Biochemist: The target is an NlpC/P60 domain-containing protein from Selenomonadales: MINLNDLIGIPFKDGGRDLTGIDCWGLSCEVFSRYGITLPDYHISAMDTAKIGQQMIESECEWLEVTAPLPVPCLVVIRLACGSWANHVGVYIGSGKFIHAYSASGVCITRTYDPGWKNKIIGYYVPKG

The starting binder is a nanobody: EVQLVESGGGLVQAGGSLRLSCAASGFTVSDHRMYWYRQAPGKEREWVAAISSSGRTAYADSVKGRFTISRDNSKNTVYLQMNSLKPEDTAVYYCNVKVIDSDLDVYEYWGQGTQVTVSS

A model of the two together, with the target as the first chain:
Amino acid sequence: MINLNDLIGIPFKDGGRDLTGIDCWGLSCEVFSRYGITLPDYHISAMDTAKIGQQMIESECEWLEVTAPLPVPCLVVIRLACGSWANHVGVYIGSGKFIHAYSASGVCITRTYDPGWKNKIIGYYVPKG
Amino acid sequence: EVQLVESGGGLVQAGGSLRLSCAASGFTVSDHRMYWYRQAPGKEREWVAAISSSGRTAYADSVKGRFTISRDNSKNTVYLQMNSLKPEDTAVYYCNVKVIDSDLDVYEYWGQGTQVTVSS
């Protein structure tokens, strides 16, 4: 029922918040919004996306970790293998898949068990009401 | 069944214009991000232009200012207006879309292509 087709292939743009270029946080906000959920305002607009995971960890009341069976949507928190902090997010959309804006590919859907990604996933989170 | 059918290609003198069409069926073009690509002989297929669901456009540097992507939602059709054509624009032009299925897999669809030949 939720249409995500128009998001696929949007190019990655650090700080991007629209359909001409979007980053991993901007995409996550858009997807959650389509599910009727407004993500918390962390004042991370125009932000350093490398700090998203740090912001979530340091926030005392904003996110709850979830385990299988995963709810839809939930945030997928990822540590990229570039030596950076936990610095990438996507949104679990069911069927073992998450949608995310990744710098090398733009907006795409990736399986949570994909060998290139499964060991980089730190956890799954839902916003606390 | 998703199908994309390109038309409007042909032979044109350098400096001339052509308008390509991509008639789509099996999905609604305004719900998707639509693309034009091209492939010259012996070269890899390269991106040319894109139009978003909201109608915003993007172009490869090599065609910026000369090509315009547009669509007509009532005809479920995407267009590529090509002006100031150069011999290096000679290629087969392809329409492209990515569609998410009910299992959340992404499938990529291509048209058959339409040949554009720009003579000097």

Where do they meet?

Structural biologist: The nanobody covers target N5 and D6 in a helix, loop residues including I8, G9, I10, L19 and T20, and strand residues I93, G94, K97 and I109. Numbering runs sequentially along each chain, without an antibody scheme. All structures and binding outcomes here come from computation, not measurement. Each step edits the reference, meaning the best design so far.

Biochemist: We begin with D31L in the nanobody's CDR1. What does it do?

Structural biologist: D31 makes a backbone-to-backbone hydrogen bond with target D6. The edit is expected to enhance affinity, so it enters the reference. The backbone of L31 bonds to target N3 instead, and binder S52 gains packing against target L19. Removing a negative charge near D6 may help.

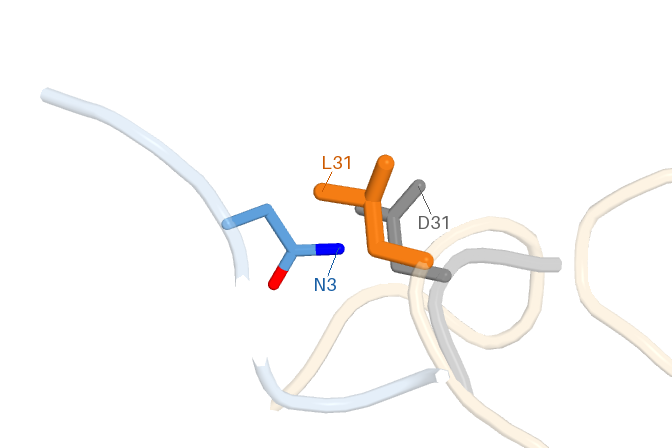
D31L beside target N3, with the old side chain gray, the new one orange and target residues blue. These views use one predicted model apiece and draw its polar contacts as dashes; the text follows the consensus of the predictions, so the two can differ.

Biochemist: What about S53N in CDR2?

Structural biologist: S53 sits against target D6 and hydrogen-bonds to it. With asparagine, predicted affinity falls sharply, and no reliable binding arrangement emerges. The small hydroxyl probably fits a space where a bulkier amide cannot make the same bond.

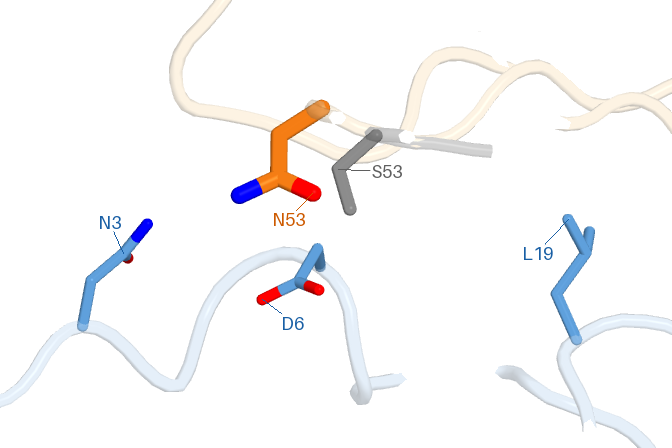
S53N with target N3, D6 and L19.

Biochemist: Suppose we combine H32N and R33L in CDR1 with I100L in CDR3.

Structural biologist: H32 rests on and hydrogen-bonds to target N5. R33 lies against target I10 and bonds to the backbone of L19. I100 nestles among target L4, N5, I8 and I109, its backbone bonding to N5. This variant is predicted to bind far more weakly. Its placement is uncertain, and no single edit can take the blame.

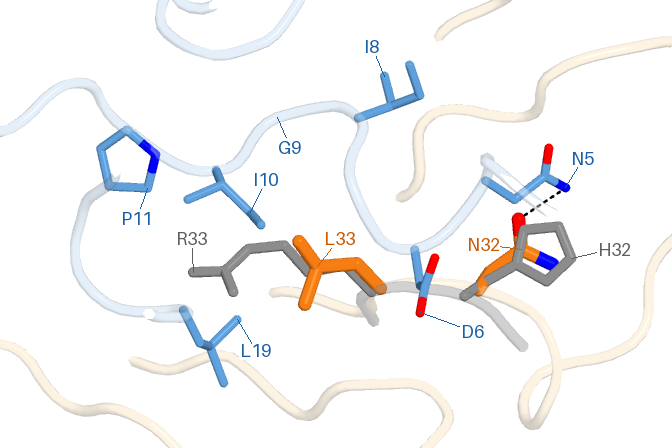
R33L and H32N with target N5, D6, I10, L19 and their neighbors.

Biochemist: And L31F, S52T and S53N together?

Structural biologist: L31 has its backbone bond to target N3, S52 touches target L19, and S53 holds target D6. Predicted binding is greatly reduced, with no trustworthy model of the complex. S53N alone does as much, so we learn little about the other two edits.

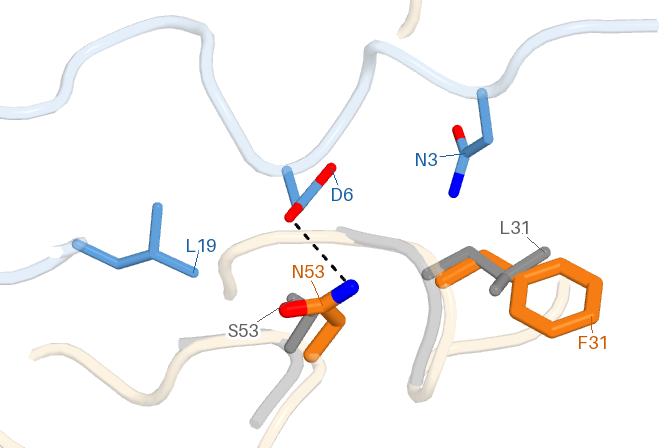
L31F and S53N near target N3, D6 and L19.

Biochemist: How does K98I fare in CDR3?

Structural biologist: K98 lies against target I8. Isoleucine is expected to reduce affinity severely, and the nanobody finds no convincing position. Although I8 is hydrophobic, a shorter side chain that branches near the backbone may lack the reach or shape to meet it.

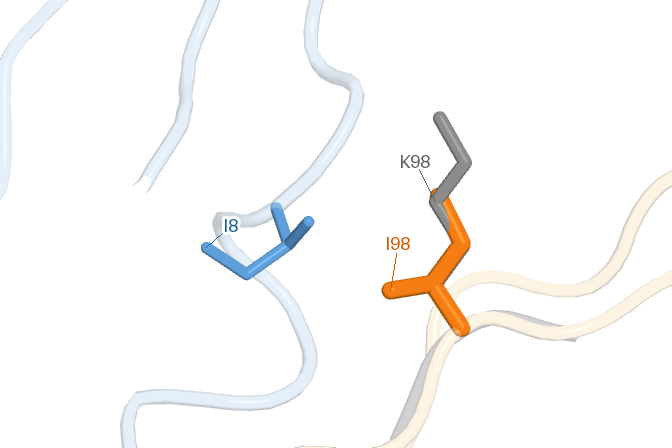
K98I beside target I8.

Biochemist: What happens with R33A?

Structural biologist: R33 spans target I10 and the backbone of L19. Predicted affinity falls steeply, leaving no dependable arrangement to inspect. Arginine offers a long stem for packing and a tip that donates hydrogen bonds, and losing both is a plausible cause.

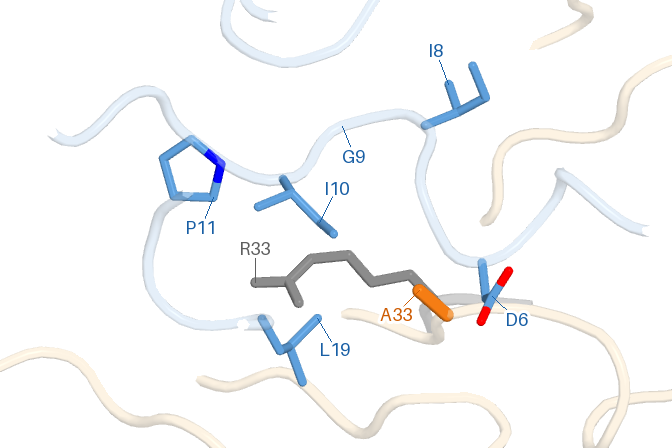
R33A with target G9, I10, L19 and surrounding residues.

Biochemist: And H32I next door?

Structural biologist: H32 meets target N5 through packing and a hydrogen bond. The isoleucine version is predicted to bind much more weakly, and its docking is unresolved. A flat, polar ring may suit the amide of N5 better than a branched hydrocarbon does.

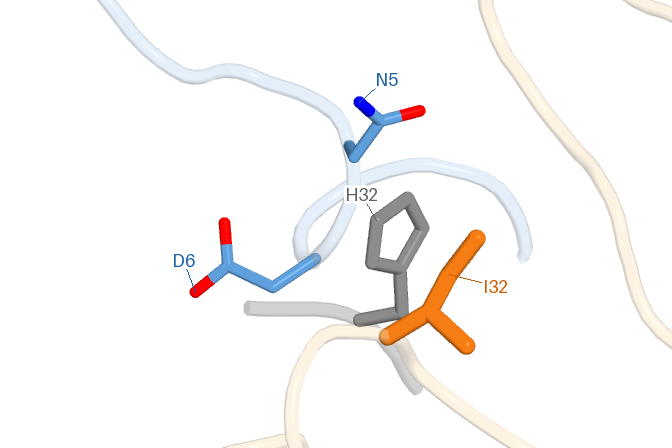
H32I near target N5 and D6.

Biochemist: Take R56K in CDR2 with S102P in CDR3.

Structural biologist: R56 forms a salt bridge with target D18 and leans on T20, while S102 has no persistent target contact. Predicted binding is improved, and both edits join the reference. K56 keeps T20 but lacks the salt bridge here, and P102 makes no steady contact either, so the contacts don't explain the gain. Proline might stiffen CDR3 usefully, but neither edit is tested alone.

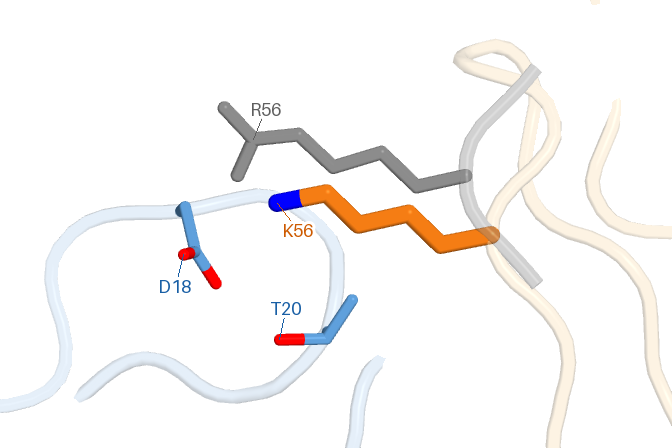
R56K with target D18 and T20.

Biochemist: What if we now restore aspartate with L31D?

Structural biologist: The backbone of L31 bonds to target N3. On reversal, predicted affinity falls, so leucine stays. D31 returns to its backbone bond with target D6. Since both bonds use the binder's main chain, the side chain's influence is probably indirect, perhaps through charge or loop shape.

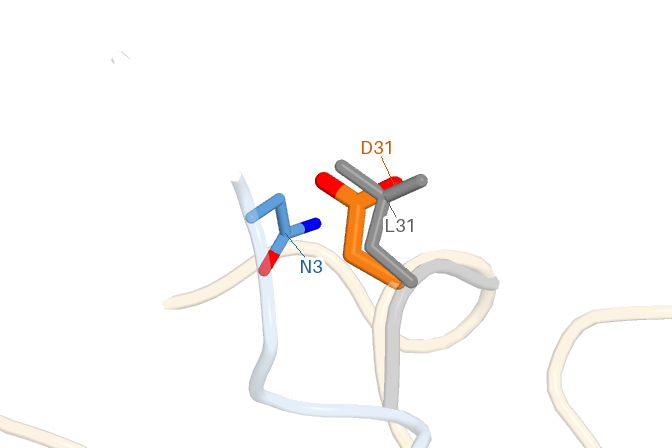
L31D beside target N3.

Biochemist: How about L31D, R33I and K56R at once?

Structural biologist: Beforehand, L31 bonds to target N3, R33 engages target I10 and the L19 backbone, and K56 touches target T20. The combination is expected to reduce affinity greatly. D31 keeps the N3 bond, so that bond doesn't require leucine. I33 packs against target D6, I10 and L19 without the hydrogen bond, and R56 only grazes target D18 and L19. Losing R33 is a likely contributor, given R33A, but the effects are entangled.

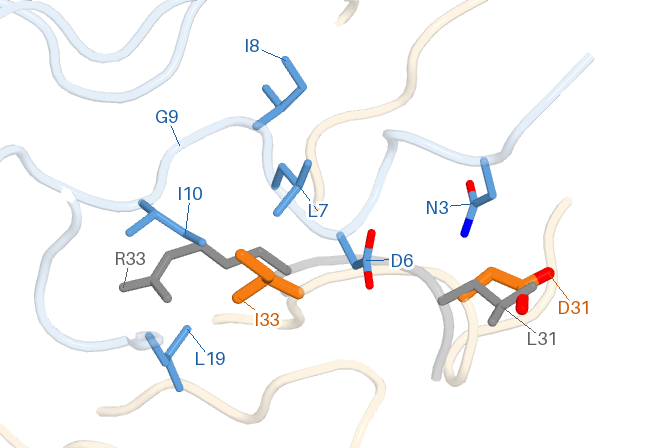
R33I and L31D with target N3, D6, I10, L19 and nearby residues.

Biochemist: What does K98Y do?

Structural biologist: The lysine's partner is still target I8. With tyrosine, the nanobody is predicted to bind more tightly, and this becomes the reference. Y98 also packs against I8. Its ring probably supplies a broad surface along with reach. Set beside K98I, this suggests that shape matters more than hydrophobicity alone.

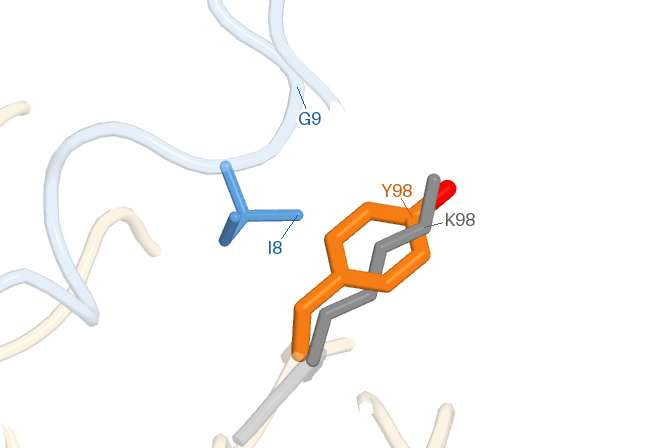
K98Y with target I8 and G9.

Biochemist: And H32N by itself?

Structural biologist: In this reference, H32 simply packs against target N5. Predicted binding is sharply reduced. N32 still touches N5, so the contacts don't account for the drop. With both a polar and a nonpolar replacement faring poorly, I infer that the ring itself matters, whether for covering N5 or supporting CDR1.

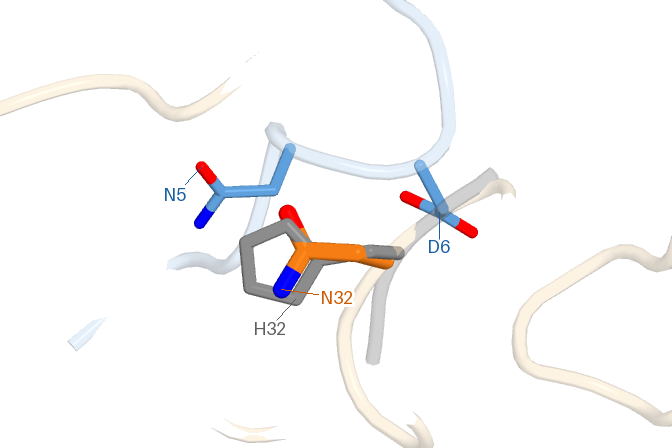
H32N near target N5 and D6.

Biochemist: Consider L31D with L104Y in CDR3.

Structural biologist: L31 bonds through its backbone to target N3, and L104 rests on target I93 and G94. The pair is predicted to bind more weakly. D31 switches to the D6 backbone, while Y104 trades G94 for target M1, L4 and I109, keeping I93. L31D is already unfavorable alone, so the tyrosine's own effect is unclear, though its wider contacts don't rescue the pair.

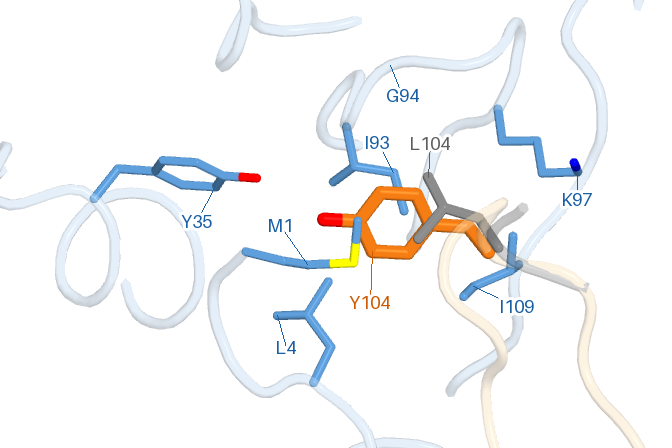
L104Y with target M1, L4, I93, G94, I109 and their neighbors.

Biochemist: What about S54G in CDR2?

Structural biologist: S54 just brushes target L19. Predicted binding is essentially unchanged, and the reference stands. G54 has no steady target contact, which suggests the serine side chain contributes little.

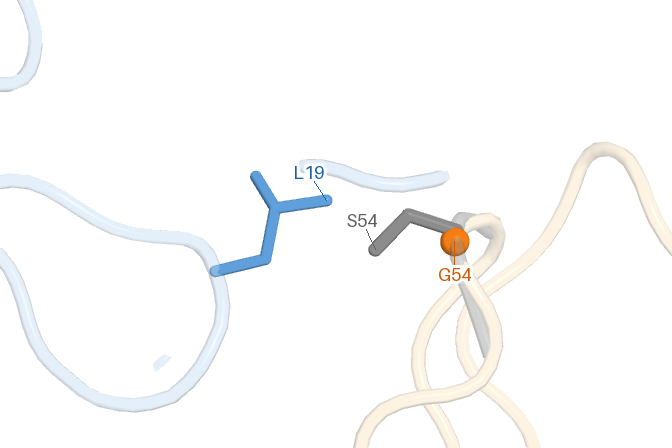
S54G beside target L19.

Biochemist: And S52R in the same loop?

Structural biologist: S52 tucks against target L19. Arginine is expected to reduce affinity drastically, and no credible complex results. Target D18 offers an opposite charge nearby, but there is probably too little room for so large a side chain.

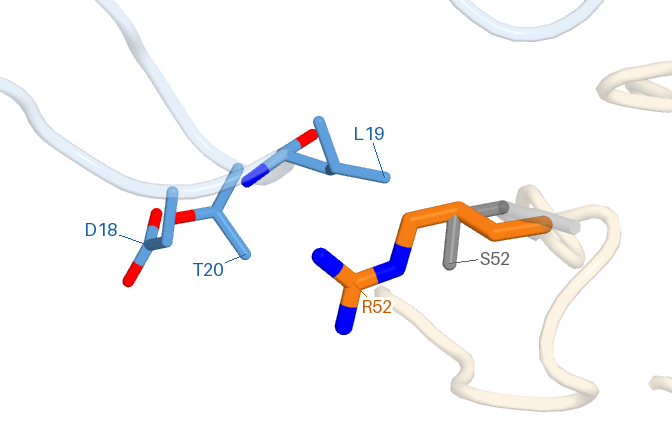
S52R with target D18, L19 and T20.

Biochemist: What comes of Y35I, S54E and D103N together?

Structural biologist: Binder Y35, at the end of CDR1, hydrogen-bonds to the backbone of target I8 and G9. S54 skims target L19, and the backbone of D103 in CDR3 bonds to target K97. Predicted affinity rises, and all three edits are kept. I35 has no lasting target contact, E54 packs against L19, and N103 retains the K97 bond. Binder R33 also moves its hydrogen bond from the backbone of L19 to that of G9. It may partly replace the tyrosine there, while the longer E54 covers L19, but no edit can be credited individually.

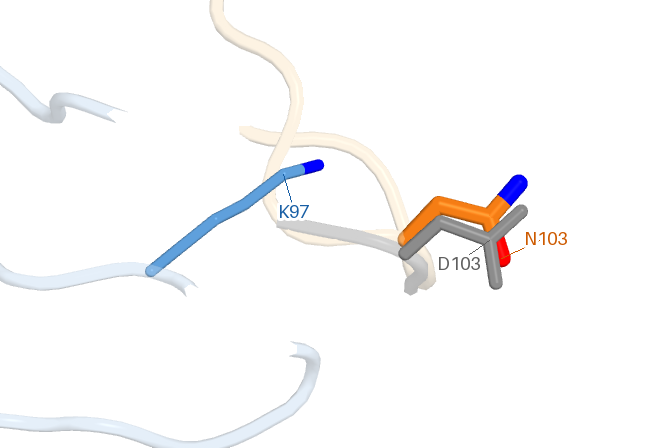
D103N beside target K97.

Biochemist: Which design is best overall?

Structural biologist: That last one, carrying D31L, Y35I, S54E, R56K, K98Y, S102P and D103N. It is predicted to bind far more tightly than the start, with a confidently modelled interface.

Its sequence is: EVQLVESGGGLVQAGGSLRLSCAASGFTVSLHRMIWYRQAPGKEREWVAAISSEGKTAYADSVKGRFTISRDNSKNTVYLQMNSLKPEDTAVYYCNVYVIDPNLDVYEYWGQGTQVTVSS

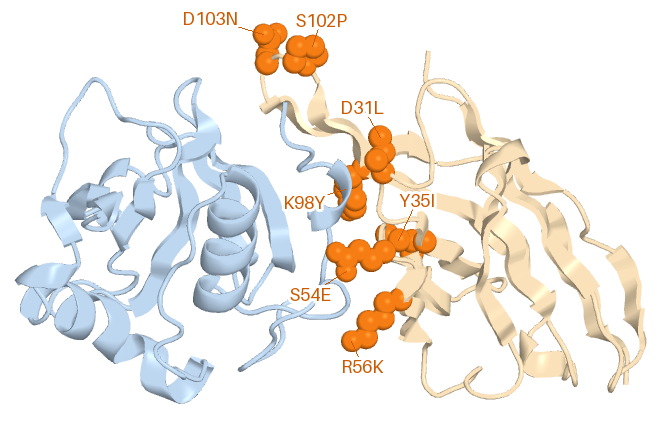
The whole final complex, with the target pale blue, the binder pale orange and side chains that differ from the start as orange spheres.

Biochemist: So what does this target want from a binder?

Structural biologist: The predictions favor a polar grip on the helix and adjoining loop: binder H32 against target N5, a small hydroxyl at S53 for target D6, and the long R33 packing on target I10 and bonding to the loop backbone. They prefer leucine to aspartate at binder position 31, and tyrosine at 98 over target I8 and G9. Near target L19, they favor a small residue at binder position 52, while 54 appears tolerant.

In the final model, binder I100, L104 and V106 cover the largely hydrophobic patch of target L4, I8, I93 and I109. Salt bridges join binder K56 to target D18, and binder D105 to target K97 and R111. These contacts suggest keeping hydrophobic and complementary charged side chains there, though none of these positions is tested alone.

The predictions argue against replacing binder H32 or R33, adding bulk at 52 or 53, placing isoleucine at 98, or returning aspartate to 31.